The target was an AraC effector-binding domain-containing protein: MATPEIVEHRGLTVVGVEFPDASEKPHLTPYVWATLAARIGDIPNLVDPHLLYGIWYRKPDAVRPSYLVGVEVSHVATLPRGVAPRVIIAGSFVRAIHRGDVARIGETYAAIKHWMRWKDVEPRETATFEVYNTRQRITDEYEVAIHEPVT

The starting design was a 70-residue minibinder: MLTDEELREKVFNYAKKILKKVFGEDVEVEYNPKSPLAVIVKKNGKKISLLYKDILLMPREDLKKALGED

Predicted complex (target, then binder):
């Protein structure tokens, strides 16, 4: 893992397929990606088909965070059934790169959380997002850019 | 209502169908014992791990490069 850094990031409008059971059933994430794949051709205003997003967010009164897999759009128009928008608010994020097996991404999240505590960096109560660039190698050297929102 | 295992099998078979269309019917596709998010793809002595999201969502031209140009 490269050293985390604090970055300013623009806002994003992402549309995609929700997976509320992601933290409990990560082994089913491929099914959610398949659902997105079946609908992506009907998503208007797509910015870059090579950039895929994973978004962790918490609905009001939810015990556990929800996950959405999706693509950035320049603006929301009519969406196919089962595709919902989520907005990432512009601001400060801790950015860290997970390298290697995507199934081990939880280890990188734990390292970020430890680094933030060690650096006395405070989290914001807003969505975390992950950027997957399909132009990269498709081997175990795959890079995932994790963005944890901070104050 | 499909079980978790039935959903996994359904996605695996769909990914395999795409891979056979891209790489030919002689490509071998196996579950990746190290990752539930990926499959093992074998053809002509080459072996790689490919993520389901890439198989399902990457443009076919880019996917074809994963096993080399031949």
């Amino acid at each position: 893992m490269a050293t985390p850094e604090i970055v300013e990031h623009r806002g994003l409008t992402v549309v995609g397929v929700e997976f509320p059971d992601a933290s409990e059933k990560p082994h089913l994430t491929p099914y959610v990606w398949a659902t997105l794949a079946a609908r992506i051709g009907d998503i208007p205003n797509l910015v870059d088909p090579h950039l895929l997003y994973g978004i962790w967010y918490r609905k009001p009164d939810a015990v556990r965070p929800s996950y959405l897999v999706g693509v950035e759009v320049s603006h929301v128009a009519t969406l196919p059934r089962g595709v919902a928008p989520r907005v990432i608010i512009a601001g400060s994020f801790v950015r860290a790169i997970h390298r290697g097996d995507v199934a081990r991404i939880g280890e990188t999240y734990a390292a970020i959380k430890h680094w933030m505590r060690w650096k006395d960096v405070e989290p914001r109560e807003t969505a975390t997002f992950e950027v997957y660039n399909t132009r990269q190698r498709i081997t175990d050297e795959y890079e995932v850019a994790i963005h944890e929102p901070v104050t | 209502m499909l079980t978790d295992e039935e959903l996994r099998e359904k996605v695996f078979n769909y990914a395999k169908k795409i891979l056979k269309k891209v790489f030919g019917e002689d490509v071998e596709v196996e579950y990746n014992p190290k990752s539930p998010l990926a499959v093992i793809v074998k053809k002509n002595g080459k072996k790689i791990s490919l993520l389901y999201k890439d198989i399902l969502l990457m443009p076919r031209e880019d996917l074809k490069k994963a096993l080399g140009e031949d």

The site ran from a helical stretch of the target, including Pro30, Tyr31, Trp33 and Ala34, across strand residues Leu52 and Tyr132 to loops bearing His50, Val102 and Tyr142. The binder met it mainly through helices 1 and 2, strand 3 and nearby loops. All structures were computed, and every binding outcome was judged from those predicted interfaces rather than measured.

## Step 1: K53F

Carrying K53F, the binder was predicted to attach less firmly, and the starting design remained the template. Lys53, in binder helix 2, had lain against target Trp33, Tyr132 and Tyr142, hydrogen-bonding to the last. Phenylalanine reached target Leu52 and Thr134 but lost Tyr142, suggesting that added packing could not replace the polar link.

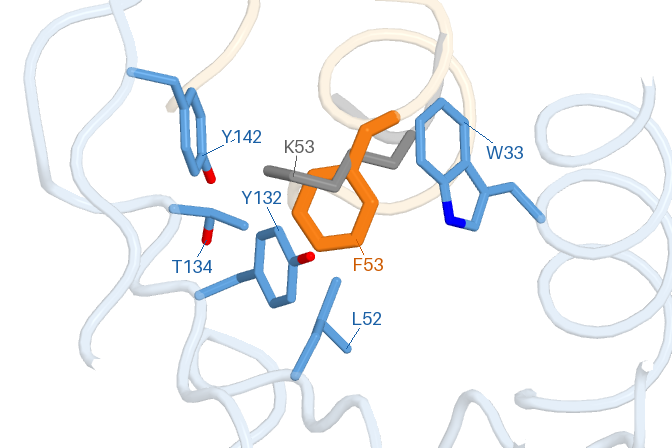
K53F near target Trp33, Tyr132 and Tyr142, with the old side chain gray, the new one orange and target residues blue. In every panel, a dashed line is a polar contact in that particular model; the text goes by what most predictions agree on, which may be fewer bonds.

## Step 2: K53Y

With K53Y introduced, predicted affinity fell sharply, and the change was dropped. The binder could not be placed reliably, leaving its contacts unknown. A rigid ring may have fitted poorly among the target aromatics that accommodated lysine.

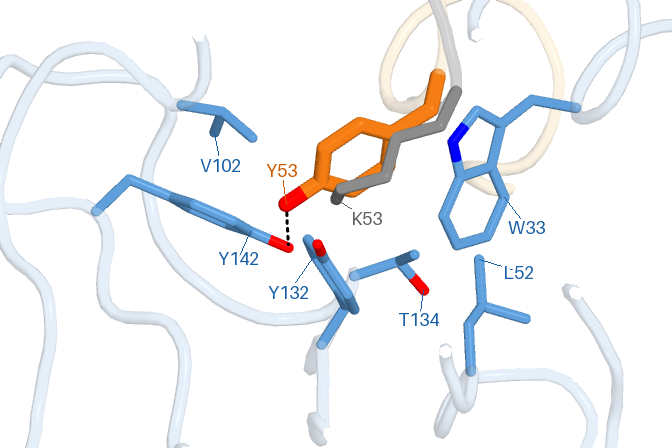
K53Y with target Trp33, Tyr132 and Tyr142.

## Step 3: K34N and L50I

Upon K34N and L50I, the modelled complex formed about as readily, and the template stood. Binder loop position 34 stayed peripheral, near target Asp101. In strand 3, Leu50 had rested on target Ile138, whereas isoleucine only grazed target Arg137, so the original contact seemed dispensable.

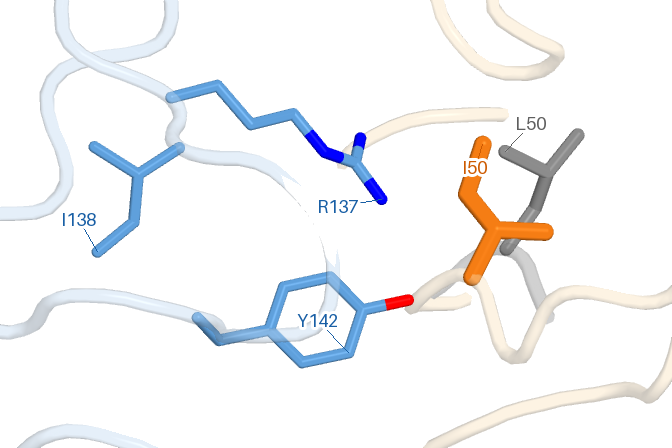
L50I with target Arg137, Ile138 and Tyr142.

## Step 4: L56F

With L56F, the binder appeared in the prediction to bind more tightly, and this variant became the template. Both side chains, projecting from helix 2, lay against target Trp33 and Ala34. The broader ring probably covered this nonpolar patch more fully.

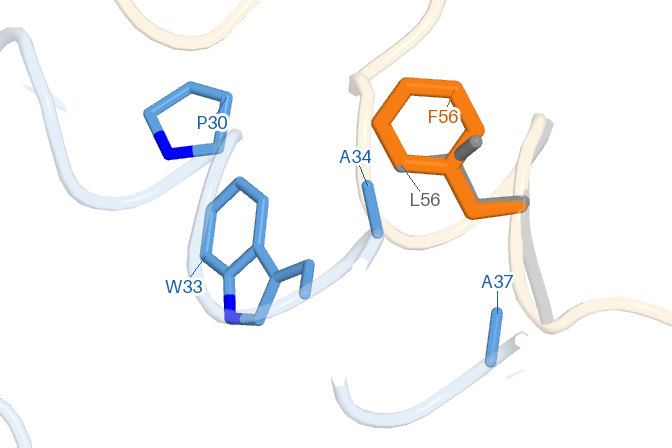
L56F beside target Trp33 and Ala34.

## Step 5: D62N

For the D62N variant, computed affinity improved, and the change was kept. Asp62, in binder helix 3, had only brushed target His50; asparagine hydrogen-bonded to the backbone of target Arg135. That bond may have outweighed losses elsewhere: binder Ser35, Leu51 and Leu57 gave up contacts with target Asp101, Tyr142 and Leu36, respectively.

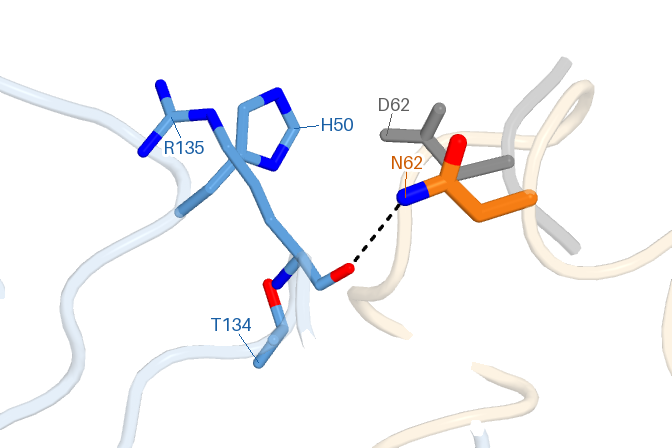
D62N with target His50, Thr134 and Arg135.

## Step 6: K53P

K53P was predicted to disfavor binding and was discarded. Of lysine's target partners, proline retained only Trp33, although contacts were recovered elsewhere. Proline could not supply the hydrogen bond to target Tyr142 and may also have strained helix 2.

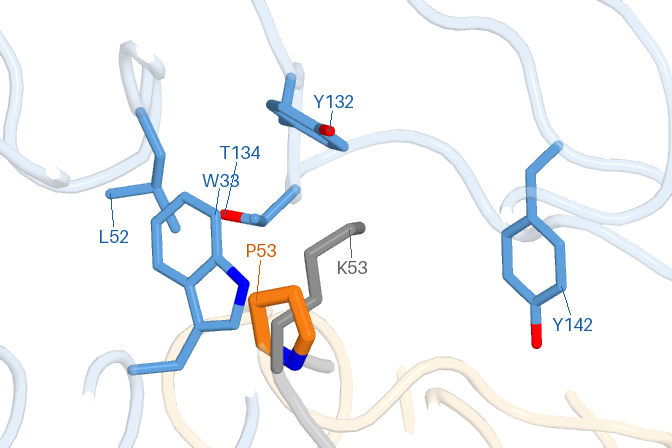
K53P near target Trp33, Tyr132 and Tyr142.

## Step 7: F56K

Carrying F56K, the binder was expected to attach far less firmly, so the template kept Phe56. No dependable arrangement of the complex emerged. Putting a charge where the ring had covered target Trp33 and Ala34 was probably costly, since nonpolar surfaces cannot replace its surrounding water.

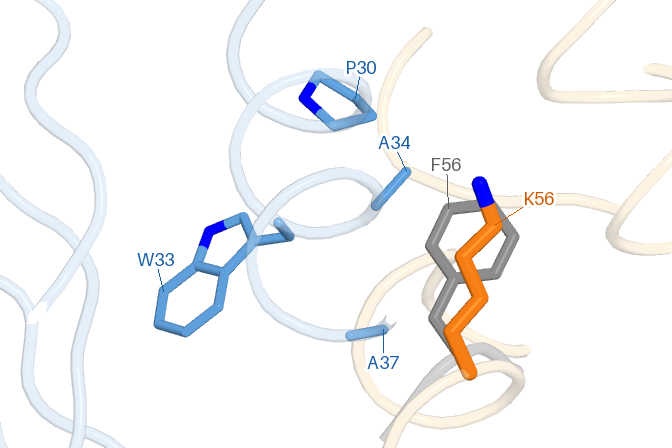
F56K beside target Trp33 and Ala34.

## Step 8: Y14M and P59E

With Y14M and P59E introduced, predicted affinity fell, and neither was retained. In binder helix 1, methionine only skimmed target Ala34, where Tyr14 had rested. Binder loop residue Pro59 had contacted target His50 and Arg135; glutamate hydrogen-bonded to His50 but left Arg135, and binder Asn62 lost its backbone partner. Either change could have been responsible.

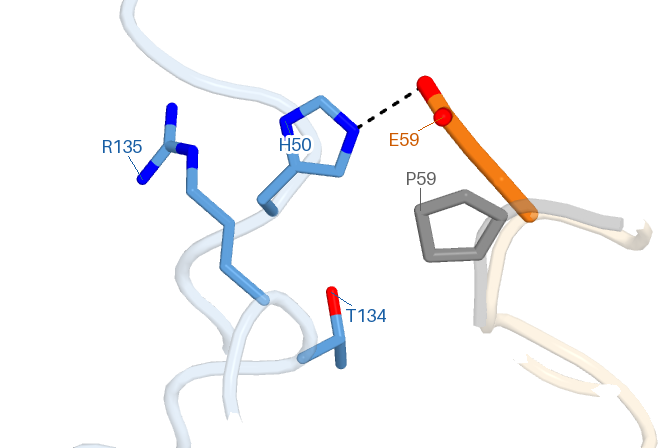
P59E with target His50, Thr134 and Arg135.

## Step 9: L51N and L63A

Upon L51N and L63A, the modelled complex formed far less readily, and both were rejected. Binder position 51, in strand 3, traded a marginal contact with target Val102 for packing against target Trp33, while position 63, in helix 3, stayed barely within reach of target Ile138. These contacts did not explain the decline; removing two leucines may have loosened the binder's own core.

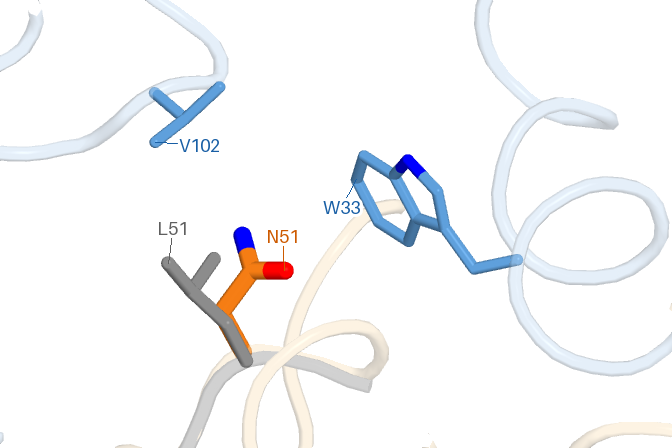
L51N with target Trp33 and Val102.

## Step 10: L50N

With L50N, the modelled binder appeared to bind much less tightly, and the template was unchanged. Asparagine lost target Ile138 without finding another stable partner, and binder Lys53 lost its hydrogen bond to target Tyr142. Because isoleucine had been tolerated without the Ile138 contact, hydrophobicity here probably served to support strand 3.

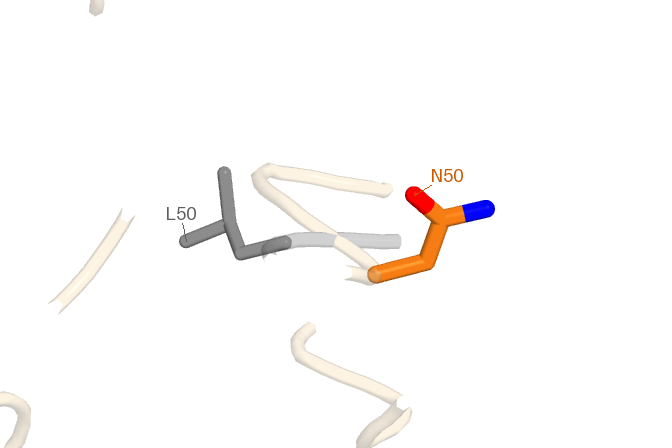
L50N, with the old binder laid onto the new pose and no target residue near enough to draw.

## Step 11: P36V and F56V

For the variant with P36V and F56V, computed affinity declined, and the pair was dropped. Binder loop position 36 still met target His27. Val56 kept target Trp33 and Ala34 and added Ala37, so no lost partner explained the result. Valine's smaller surface and poor helix propensity may have mattered, as may the loss of proline's rigidity.

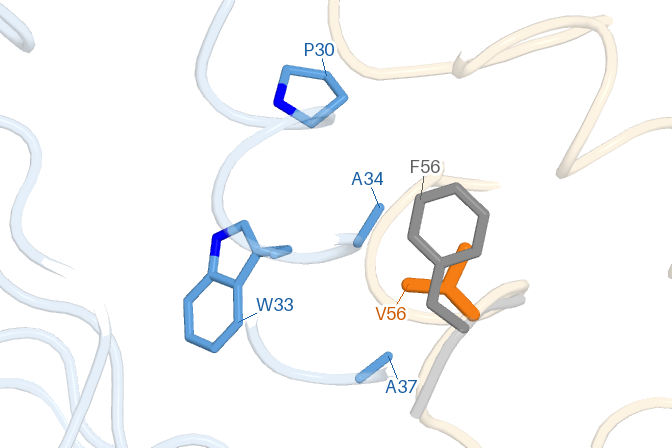
F56V beside target Trp33, Ala34 and Ala37.

## Step 12: K53Q and N62T

Together, K53Q and N62T were predicted to favor binding, and both entered the template. Gln53 stayed against target Trp33 and Tyr132, hydrogen-bonding to Trp33 where lysine had bonded to Tyr142. Thr62 gave up the bond to the target Arg135 backbone. Among other shifts, binder Leu51 and Leu57 regained target Tyr142 and Ile40. A neutral amide may have suited the aromatic surroundings of position 53, but neither change was tested alone.

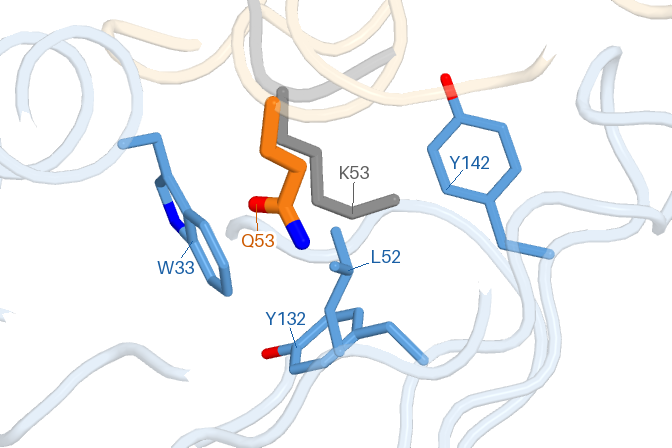
K53Q among target Trp33, Tyr132 and Tyr142.

## Step 13: L51K and T62A

Carrying L51K and T62A, the binder was predicted to attach far less firmly, and the template stood. The variant's placement was uncertain. Binder Leu51 had nestled against target Val102 and Tyr142, whereas Thr62 had made only glancing contacts, so the new charge was the likelier, though unproven, cause.

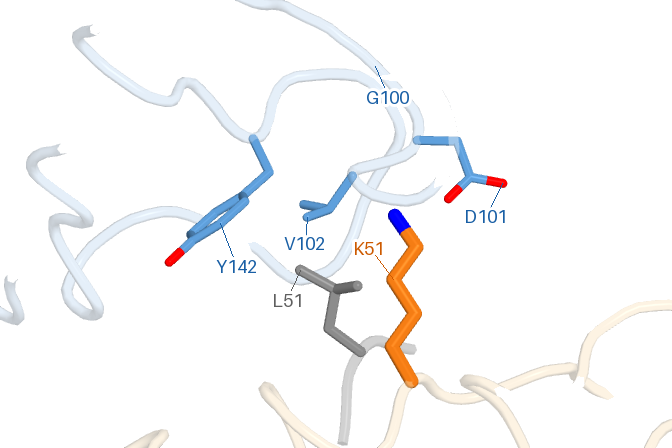
L51K near target Asp101, Val102 and Tyr142.

## Step 14: Q53Y and F56M

With Q53Y and F56M introduced, predicted affinity fell steeply, and both were discarded. Two helix 2 residues that had engaged target Trp33 were replaced, and no trustworthy binding geometry resulted. Tyr53 had behaved similarly in step 2 and may have sufficed, leaving methionine's effect unknown.

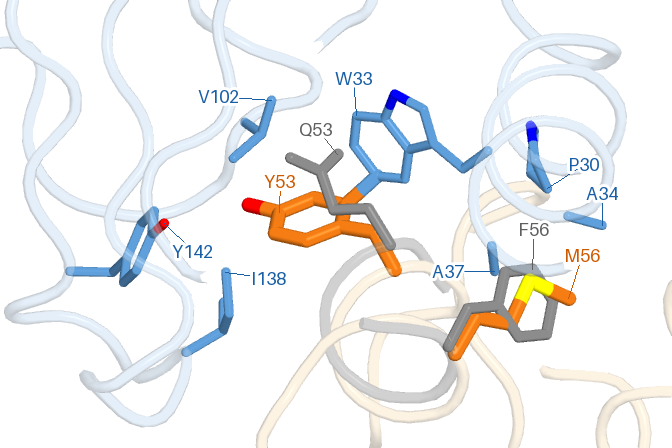
Q53Y and F56M with target Trp33, Ala34 and Tyr142.

## Step 15: L7I and A66M

Upon L7I and A66M, the modelled complex formed more readily, and the pair was carried forward. In binder helix 1, Ile7 kept target Tyr31 and added Leu28. In helix 3, Met66 lay against target Arg137, which alanine had scarcely reached. Binder Met58 also gained Arg137 and binder Asp4 hydrogen-bonded to target His27, although Leu50 left target Ile138. Closer packing at either edge of the interface may have helped.

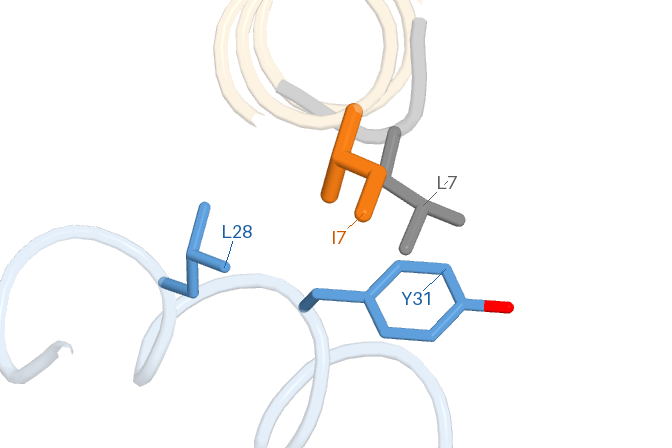
L7I beside target Leu28 and Tyr31.

## Step 16: D54S and F56V

With D54S and F56V, the binder was predicted to bind far less tightly, and neither was kept. The complex could not be modelled with confidence. Asp54, in binder helix 2, had formed a salt bridge with target Arg137 and a hydrogen bond with target Tyr142. Short, neutral serine could not keep that bridge, a loss that plausibly compounded removal of the ring from target Trp33 and Ala34.

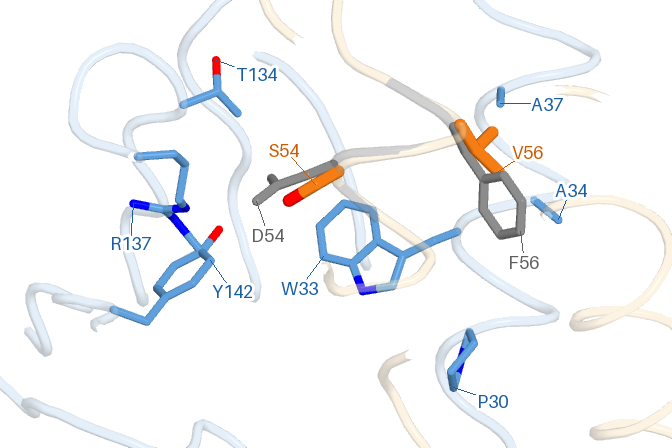
D54S and F56V laid onto the earlier design's pose, with target Trp33, Ala34, Arg137 and Tyr142.

## The final design and the target's preferences

The best design came from step 15, combined L7I, K53Q, L56F, D62T and A66M, and was predicted to bind far better than the start: MLTDEEIREKVFNYAKKILKKVFGEDVEVEYNPKSPLAVIVKKNGKKISLLYQDIFLMPRETLKKMLGED

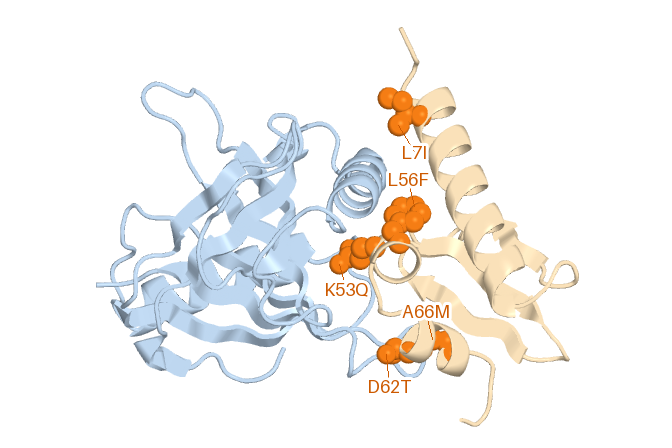
The final complex, with the target pale blue, the binder pale orange and side chains differing from the start as orange spheres.

Its confidently predicted interface centered on binder helix 2 against target Trp33. There the predictions favored a flexible hydrogen-bonding residue at 53, such as glutamine, and phenylalanine at 56. Alongside them, binder Asp54 paired with target Arg137, and Leu57, never varied, filled a broad hydrophobic patch.

Around this center, the favored binders kept aliphatic residues at 50 and 51, Tyr14 and Pro59, and carried a neutral polar residue at 62, where threonine finally hydrogen-bonded to target His50. Hydrophobic Ile7 and Met66 were favored as a pair. The predictions argued against aromatic residues or proline at 53, lysine at 56 and asparagine at 50. From paired changes only, they also cautioned against polar or charged residues at 51, valine at 56 and loss of the acid at 54.